# Mutating an antibody against a Rhizobium DUF6894 protein

The target is a DUF6894 domain-containing protein from Rhizobium sp. NFR07: MQIFHFNVIYPNKIIPDLEGSAFSDHADAQREAFRSLCSIVANDVEKGRRIEVRQIDVLAPDGSKLHSVTLAELITAVVPFDDDLFFSEVAEQLTRTGELDA

The starting binder is an antibody Fv: VH: QVQLVQSGAELKKPGASVKLSCKASGYTFTDFYMSWVKQATGQGLEWIGEIDPDTDRTYYNEKFKGRATLTADKSTSTAYMELRSLRSEDSAVYFCARNYVWRAFAIWGTGTTVTVSS VL: DIQMTQSPSSLSASVGDRVTITCKASDHIDGYLAWYQQKPGQAPRLLISGASTLFTGVPSRFSGSGTGKDYTLTISSLQPEDFATYYCQQVKSINRTFGGGTKVEIK

A model of the two together, with the target as the first chain:
């Protein structure tokens, strides 16, 4: 078991993970960082807040950065993209959503 | 060493109010949300709400909305919970807990016992 | 709100036994689940977050598993200091709800 820390990166500040958590390997820590980023984004959406988080950095106990999970990576992974047909459907839904809550 | 130190026990009558404190140390107070959790004697745990000490924004469990008020004082790194119109079922231990990232509670306060009796 | 159904409500076991506690969520929580240990007169102690991630300083005899709605805490070899009440908590929604607890008694 290894200890990893997950720092949350915003444009103007860094929120440190002071305690850390134990994982069997890097892959498990990376998966948890992705889920944590998903949780932050989902919480912002549920609260109607602007999403400002940029990434979560996975750090070793000595502070060295091992991996980063970015907002762009999250969007790519959770929003299914297809050719022009999919983008047309998404554009229609975003237009409808914007009309309702602008 | 991260610590959350809570105020002492309270004995109140029905209809009164109580204001509990939770003093944080060992970390940057405004970087983390603070939650409050109720545990009635011999019962489970119930989330009351949370406050972002940086912006003073609050979010409440609907069961407590209108009776609980969460505040924070940046200058003293202290979070507060006021519970109004106390009833006998409000008798419980109340914990503050720091949450962030995984939204689990890694750091808990010492707990404050509130007893409401006539 | 997502309700958490925890079972059993209590159990008795001997030192060295394998203990299994389960939680079922009323909706998919996709691994956003924590486990806590609480001893009398103390605050809860975080054991596991993210369904299976062991918190720093927690003994490796504790493990968590599960997906979707169904989650399990396992103590591989029960120790005398593991006498306590255990709670699950879903952390997917803003209103984080807890299971009803499982009291573990040492025979």
């Amino acid at each position: 078991m290894q200890i990893f820390h997950f720092n949350v990166i915003y444009p103007n500040k860094i929120i440190p993970d002071l305690e850390g958590s134990a994982f069997s390997d890097h892959a498990d820590a990376q998966r948890e960082a992705f889920r944590s980023l998903c949780s932050i984004v989902a919480n912002d959406v549920e609260k109607g807040r602007r999403i400002e988080v940029r990434q979560i950095d996975v750090l070793a106990p000595d502070g060295s950065k091992l991996h980063s999970v970015t907002l762009a990576e999250l969007i790519t992974a959770v929003v299914p993209f297809d050719d022009d047909l999919f983008f047309s459907e998404v554009a229609e839904q975003l237009t409808r959503t914007g009309e309702l809550d602008a | 060493q991260v610590q959350l130190v809570q105020s002492g026990a309270e004995l109140k009558k029905p209809g009164a109010s109580v204001k509990l404190s939770c003093k944080a140390s060992g970390y940057t107070f405004t970087d983390f949300y603070m939650s409050w959790v109720k545990q009635a004697t011999g019962q489970g745990l119930e989330w009351i709400g949370e406050i972002d000490p940086d912006t003073d924004r609050t979010y409440y469990n609907e069961k407590f909305k209108g009776r609980a008020t969460l505040t924070a004082d940046k200058s003293t790194s202290t979070a507060y919970m006021e519970l109004r119109s106390l009833r006998s079922e409000d008798s419980a231990v109340y914990f503050c807990a720091r949450n962030y990232v995984w939204r689990a509670f890694a750091i808990w306060g010492t707990g404050t016992t509130v007893t409401v009796s006539s | 709100d997502i309700q958490m159904t925890q079972s059993p409500s209590s159990l008795s076991a001997s030192v060295g036994d394998r203990v299994t506690i389960t939680c079922k969520a009323s909706d998919h929580i996709d691994g956003y689940l924590a486990w806590y240990q609480q001893k009398p007169g103390q605050a809860p102690r975080l054991l596991i977050s993210g369904a299976s991630t062991l918190f720093t300083g927690v003994p490796s005899r504790f493990s968590g598993s599960g997906t979707g709605k169904d989650y399990t805490l396992t103590i591989s070899s029960l120790q005398p200091e593991d006498f306590a009440t255990y709670y699950c908590q879903q952390v997917k929604s803003i209103n984080r709800t807890f299971g009803g607890g499982t009291k573990v008694e040492i025979k």

The site on the target spans a helical face running from Glu32 to Lys47, nearby Arg49, a stretch of strand and loop from Lys13 to Phe23, and the N-terminus. Antibody residues are numbered sequentially along each chain.

Each mutant is compared with the reference, the best design up to that point. Every structure here, and every gain, loss or tie, is a computational estimate rather than a measurement.

## Light-chain Tyr32→Gly

What happens when this CDR-L1 side chain is removed? Predicted binding is essentially unchanged, and the starting design remains the reference. Tyrosine lies against the target's Arg35 and Ser39 and hydrogen-bonds to the Arg35 backbone, while glycine only grazes Arg35. Those contacts appear to contribute little overall.

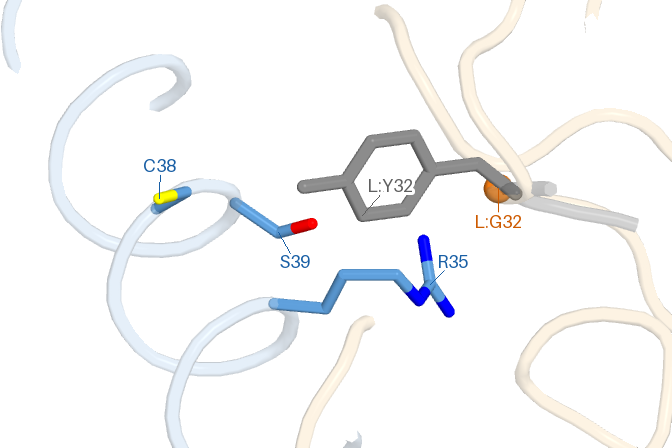
Light-chain Tyr32→Gly, with the old side chain in gray, the new in orange, and target Arg35, Cys38 and Ser39 in blue. Only one of the repeated predictions is pictured each time, with dashes for its possible hydrogen bonds; the discussion ignores those that don't recur across predictions.

## Light-chain Leu54→Trp

How does a larger side chain fare in CDR-L2? The mutant comes out ahead in the prediction and becomes the reference. Tryptophan keeps leucine's contact with target Met1 and the backbone hydrogen bond to Ala22, and also packs against Ala22. Its broad ring plausibly covers this nonpolar patch better, though CDR-H3 also shifts, gaining contact with target Ile40 while losing some elsewhere.

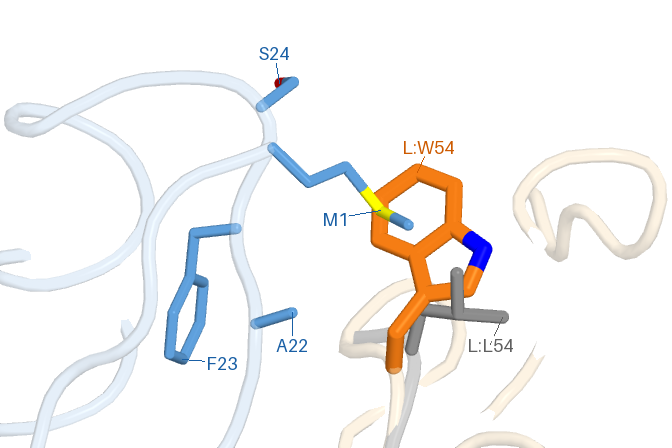
Light-chain Leu54→Trp beside target Met1, Ala22, Phe23 and Ser24.

## Heavy-chain Ile107→Leu

Does swapping isomers matter in CDR-H3? Predicted binding is reduced, so isoleucine stays. It rests against target Glu19, whereas leucine finds no lasting contact. Heavy-chain Tyr100 also loses its hold on target Tyr10, Ile15 and Ile40, suggesting that isoleucine's branching helps position the loop.

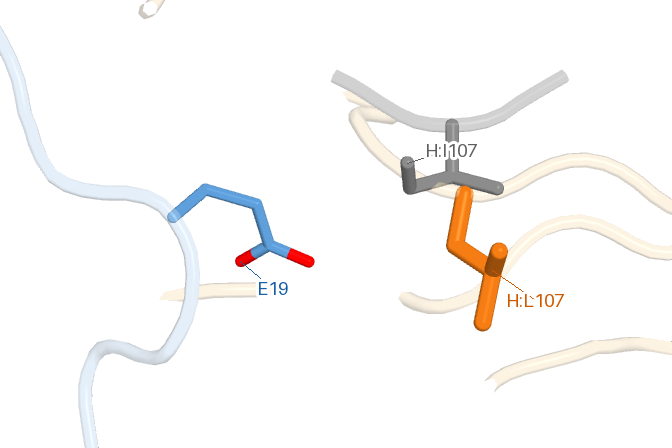
Heavy-chain Ile107→Leu beside target Glu19.

## Heavy-chain Tyr27→Asn

What does a small polar residue do in CDR-H1? The mutant falls far behind in the prediction and is dropped. Tyrosine only brushes target Leu18, yet with asparagine the antibody cannot be placed reliably on the target. So faint a contact does not explain this; the ring may support the loop's own fold.

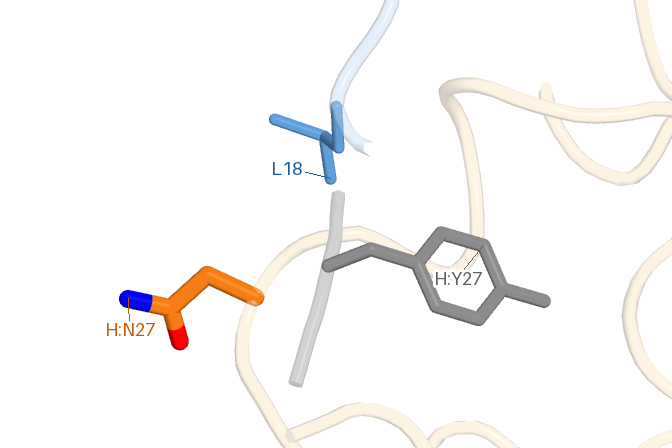
Heavy-chain Tyr27→Asn, overlaid on the reference's pose near target Leu18.

## Heavy-chain Tyr59→Leu

What if this CDR-H2 aromatic becomes aliphatic? The mutant is predicted to bind much more weakly, and tyrosine is kept. The ring packs against target Lys47, and the leucine version has no dependable modelled pose. A flat aromatic face may suit lysine's long side chain in a way that hydrophobicity alone cannot.

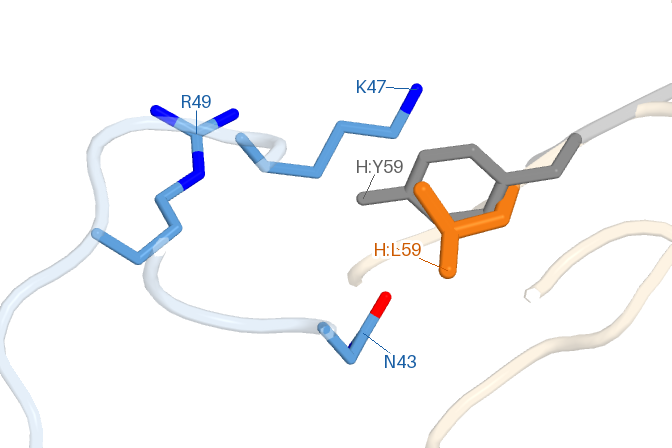
Heavy-chain Tyr59→Leu beside target Asn43, Lys47 and Arg49.

## Heavy-chain Trp102→Asp

How does an acid compare with tryptophan in CDR-H3? Predicted binding is greatly improved, making this the new reference. Tryptophan packs against target Val8, Ser36 and Ile40 and hydrogen-bonds to Ser36. Aspartate gives all that up and sits near the like-charged Glu32, so its own contacts do not explain the gain.

The benefit may come from rearrangement once the bulky ring is gone. Heavy-chain Tyr100 leaves target Tyr10, Ile15 and Ile40 to pack against and hydrogen-bond with Asp17, while heavy-chain Asp52 gains a salt bridge to target Arg49.

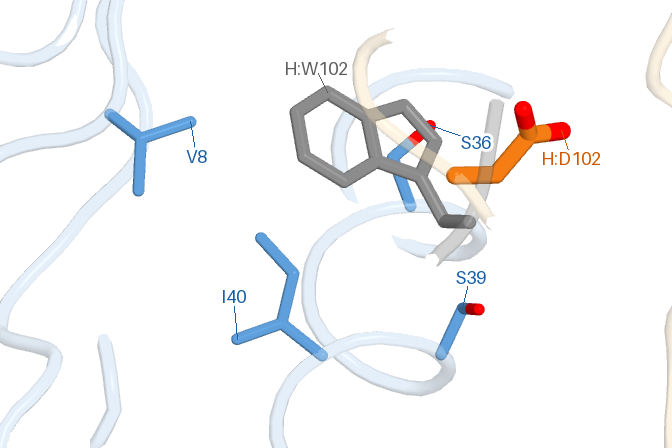
Heavy-chain Trp102→Asp beside target Val8, Ser36, Ser39 and Ile40.

## Heavy-chain Glu50→Gln

What is the effect of neutralizing this CDR-H2 acid? Predicted binding drops sharply, so glutamate remains. It forms a salt bridge with target Lys47, and with glutamine no convincing pose emerges. The two side chains are nearly the same shape, which points to the charge as the essential feature.

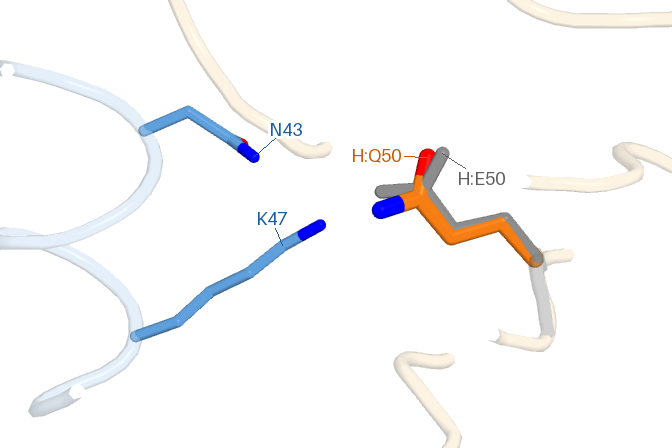
Heavy-chain Glu50→Gln, overlaid on the reference's pose near target Asn43 and Lys47.

## Heavy-chain Tyr59→Gln

How does a polar residue fare at position 59? It comes out far behind in the prediction and is discarded. Glutamine still lies against target Lys47, but salt bridges from heavy-chain Asp52 to target Arg49 and from heavy-chain Arg103 to target Glu46 disappear. Together with the leucine result, this suggests that tyrosine's rigid ring helps seat the surrounding interface.

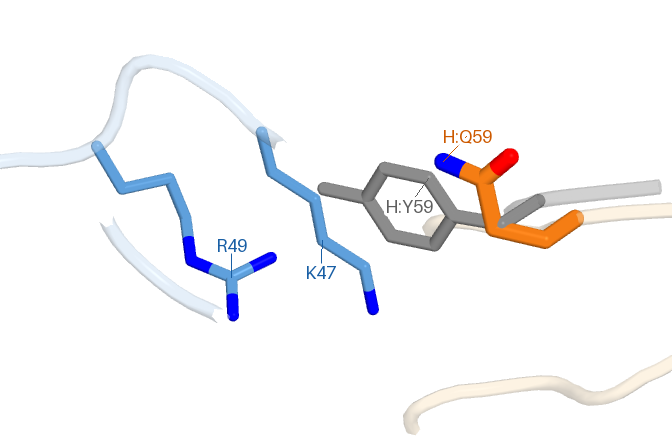
Heavy-chain Tyr59→Gln beside target Lys47 and Arg49.

## Light-chain Thr56→His

What does histidine do in CDR-L2? The prediction is about level, and the reference keeps threonine. Both residues pack against target Glu19 and hydrogen-bond to the backbone at Glu19 and Gly20. The Gly20 bond joins main chain to main chain, which may help explain the tolerance.

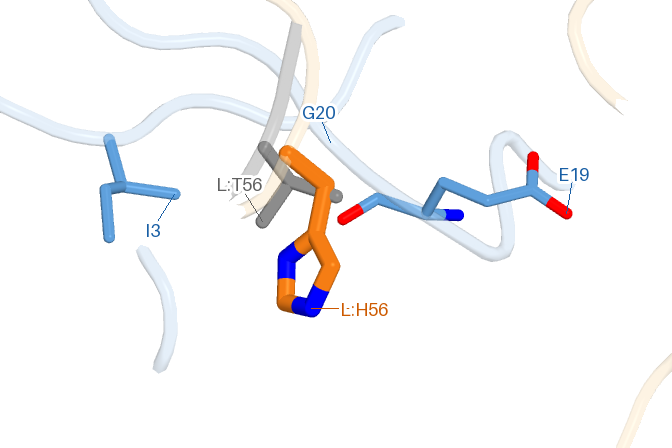
Light-chain Thr56→His beside target Ile3, Glu19 and Gly20.

## Heavy-chain Arg103→Gly

What follows from removing this CDR-H3 side chain? The mutant is predicted to bind far more weakly and is set aside. Arginine packs against and hydrogen-bonds to target Asn43 and forms a salt bridge with Glu46. Glycine leaves the pose uncertain, probably because it removes an anchor on the helix and may also loosen the loop.

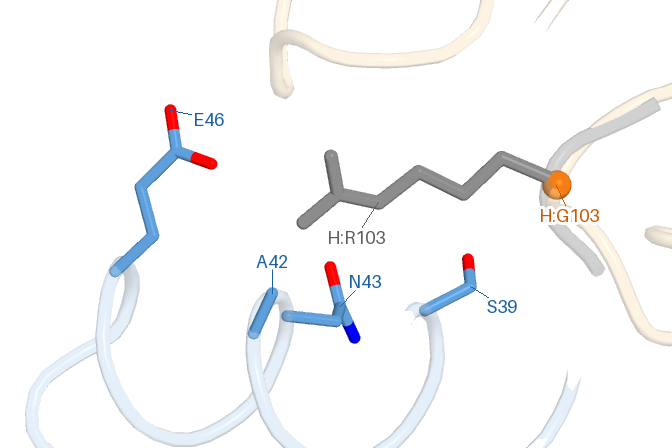
Heavy-chain Arg103→Gly, overlaid on the reference's pose near target Ser39, Ala42, Asn43 and Glu46.

## Heavy-chain Tyr33→Asp

How does an acid fare at this CDR-H1 position? The mutant is predicted to bind more tightly and takes over as the reference. Tyrosine simply packs against target Lys47, whereas aspartate forms salt bridges with Lys47 and Arg49, a likely better match for this basic patch.

Elsewhere, heavy-chain Asp31 pairs with target Lys13 and heavy-chain Asp102 with target Arg35. Heavy-chain Arg57 also no longer crowds the like-charged Arg49.

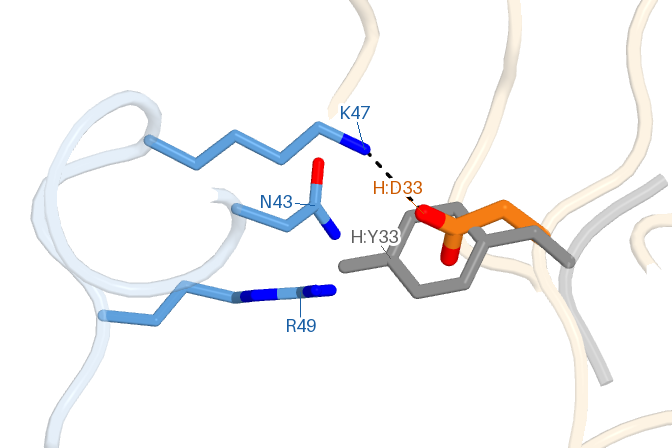
Heavy-chain Tyr33→Asp beside target Asn43, Lys47 and Arg49.

## Heavy-chain Arg57→Asn

Does a shorter, neutral residue make a difference in CDR-H2? Predicted binding is about the same, and arginine is retained. Its hydrogen bond to the backbone of target Lys47 is lost, and asparagine makes no persistent contact. That bond may be worth little, or removing positive charge beside a basic patch may offset its loss.

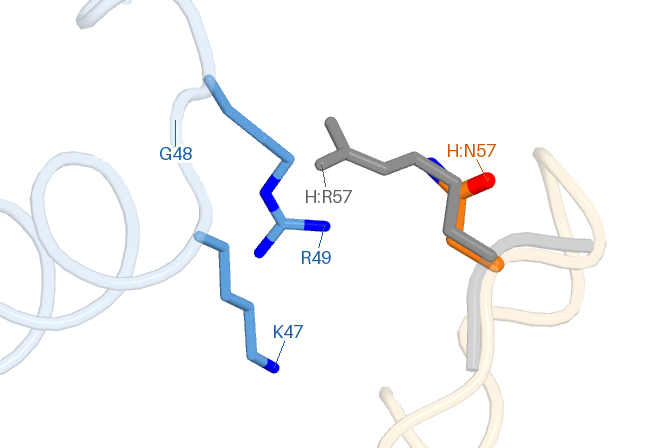
Heavy-chain Arg57→Asn beside target Lys47, Gly48 and Arg49.

## Heavy-chain Asp31→Ile

What happens when this CDR-H1 acid turns hydrophobic? Predicted binding is greatly reduced, so aspartate stays. Isoleucine keeps the packing on target Ile15 and adds Pro16, but cannot form aspartate's salt bridge with Lys13. Heavy-chain Asp102 also parts from target Arg35. The extra nonpolar contact seems a poor trade for these charge pairs.

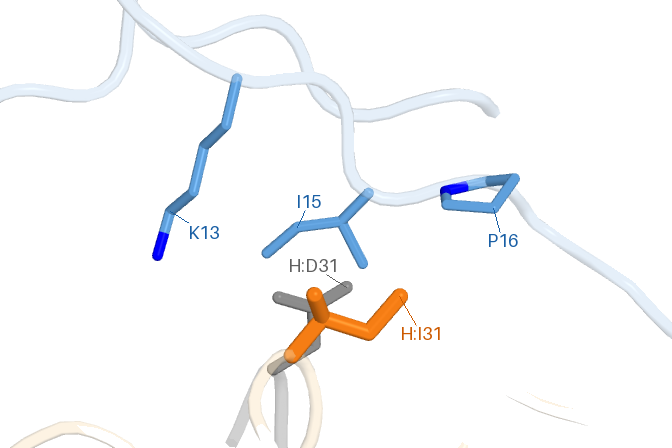
Heavy-chain Asp31→Ile beside target Lys13, Ile15 and Pro16.

## Light-chain Gly31→Leu

What does adding a side chain do in CDR-L1? The prediction shows no real change, and glycine is kept. Either residue only skims target Arg35, so leucine appears to have room but little to grip.

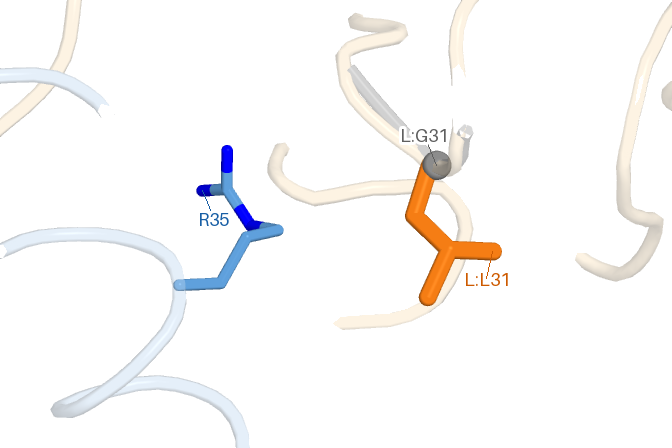
Light-chain Gly31→Leu beside target Arg35.

## Heavy-chain Tyr100→Phe

How much does this CDR-H3 hydroxyl matter? The mutant comes out behind in the prediction, and the reference stands. Tyrosine packs against target Asp17 and hydrogen-bonds to Asp17, Ser21 and the backbone of Gly20 and Ser21. Phenylalanine hardly reaches these residues, and heavy-chain Asp102 loses its salt bridge to target Arg35. The hydroxyl probably holds the ring in this polar loop.

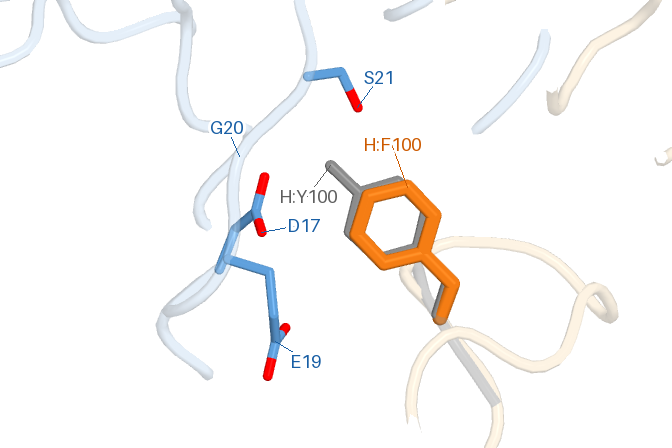
Heavy-chain Tyr100→Phe beside target Asp17, Glu19, Gly20 and Ser21.

## The resulting design

The best design carries light-chain Leu54→Trp with heavy-chain Trp102→Asp and Tyr33→Asp. It is predicted to bind much more tightly than the starting antibody, with a confidently modelled interface.

Its sequence is: VH: QVQLVQSGAELKKPGASVKLSCKASGYTFTDFDMSWVKQATGQGLEWIGEIDPDTDRTYYNEKFKGRATLTADKSTSTAYMELRSLRSEDSAVYFCARNYVDRAFAIWGTGTTVTVSS VL: DIQMTQSPSSLSASVGDRVTITCKASDHIDGYLAWYQQKPGQAPRLLISGASTWFTGVPSRFSGSGTGKDYTLTISSLQPEDFATYYCQQVKSINRTFGGGTKVEIK

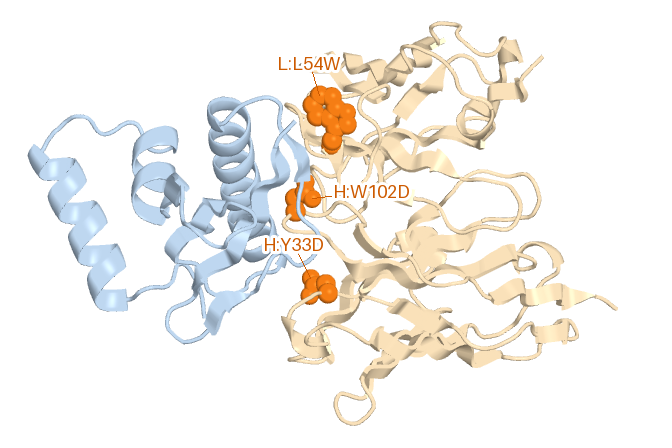
The final complex, with the target in pale blue, the antibody in pale orange and the mutated side chains as orange spheres.

## What this target wants from a binder

The predictions favor matched charges across the heavy chain. Acids at heavy-chain 33, 50 and 52 meet the target's Lys47 and Arg49 patch, with heavy-chain Tyr59 alongside. Heavy-chain Asp31 pairs with target Lys13, and heavy-chain Arg103 holds target Asn43 and Glu46. At heavy-chain 102, aspartate is strongly preferred to tryptophan and reaches target Arg35 in the final model.

Along the target's 17–21 loop, the predictions favor the hydroxyl of heavy-chain Tyr100 and the shape of heavy-chain Ile107. Extra bulk pays off at light-chain 54, where tryptophan covers target Met1 and Ala22. Light-chain 31, 32 and 56 and heavy-chain 57 tolerate the substitutions tried.

The changes to avoid, according to these predictions, are removing the charge at heavy-chain 31, 50 or 103, replacing the ring at heavy-chain 27 or 59, and assuming that a near-identical side chain will serve at heavy-chain 100 or 107.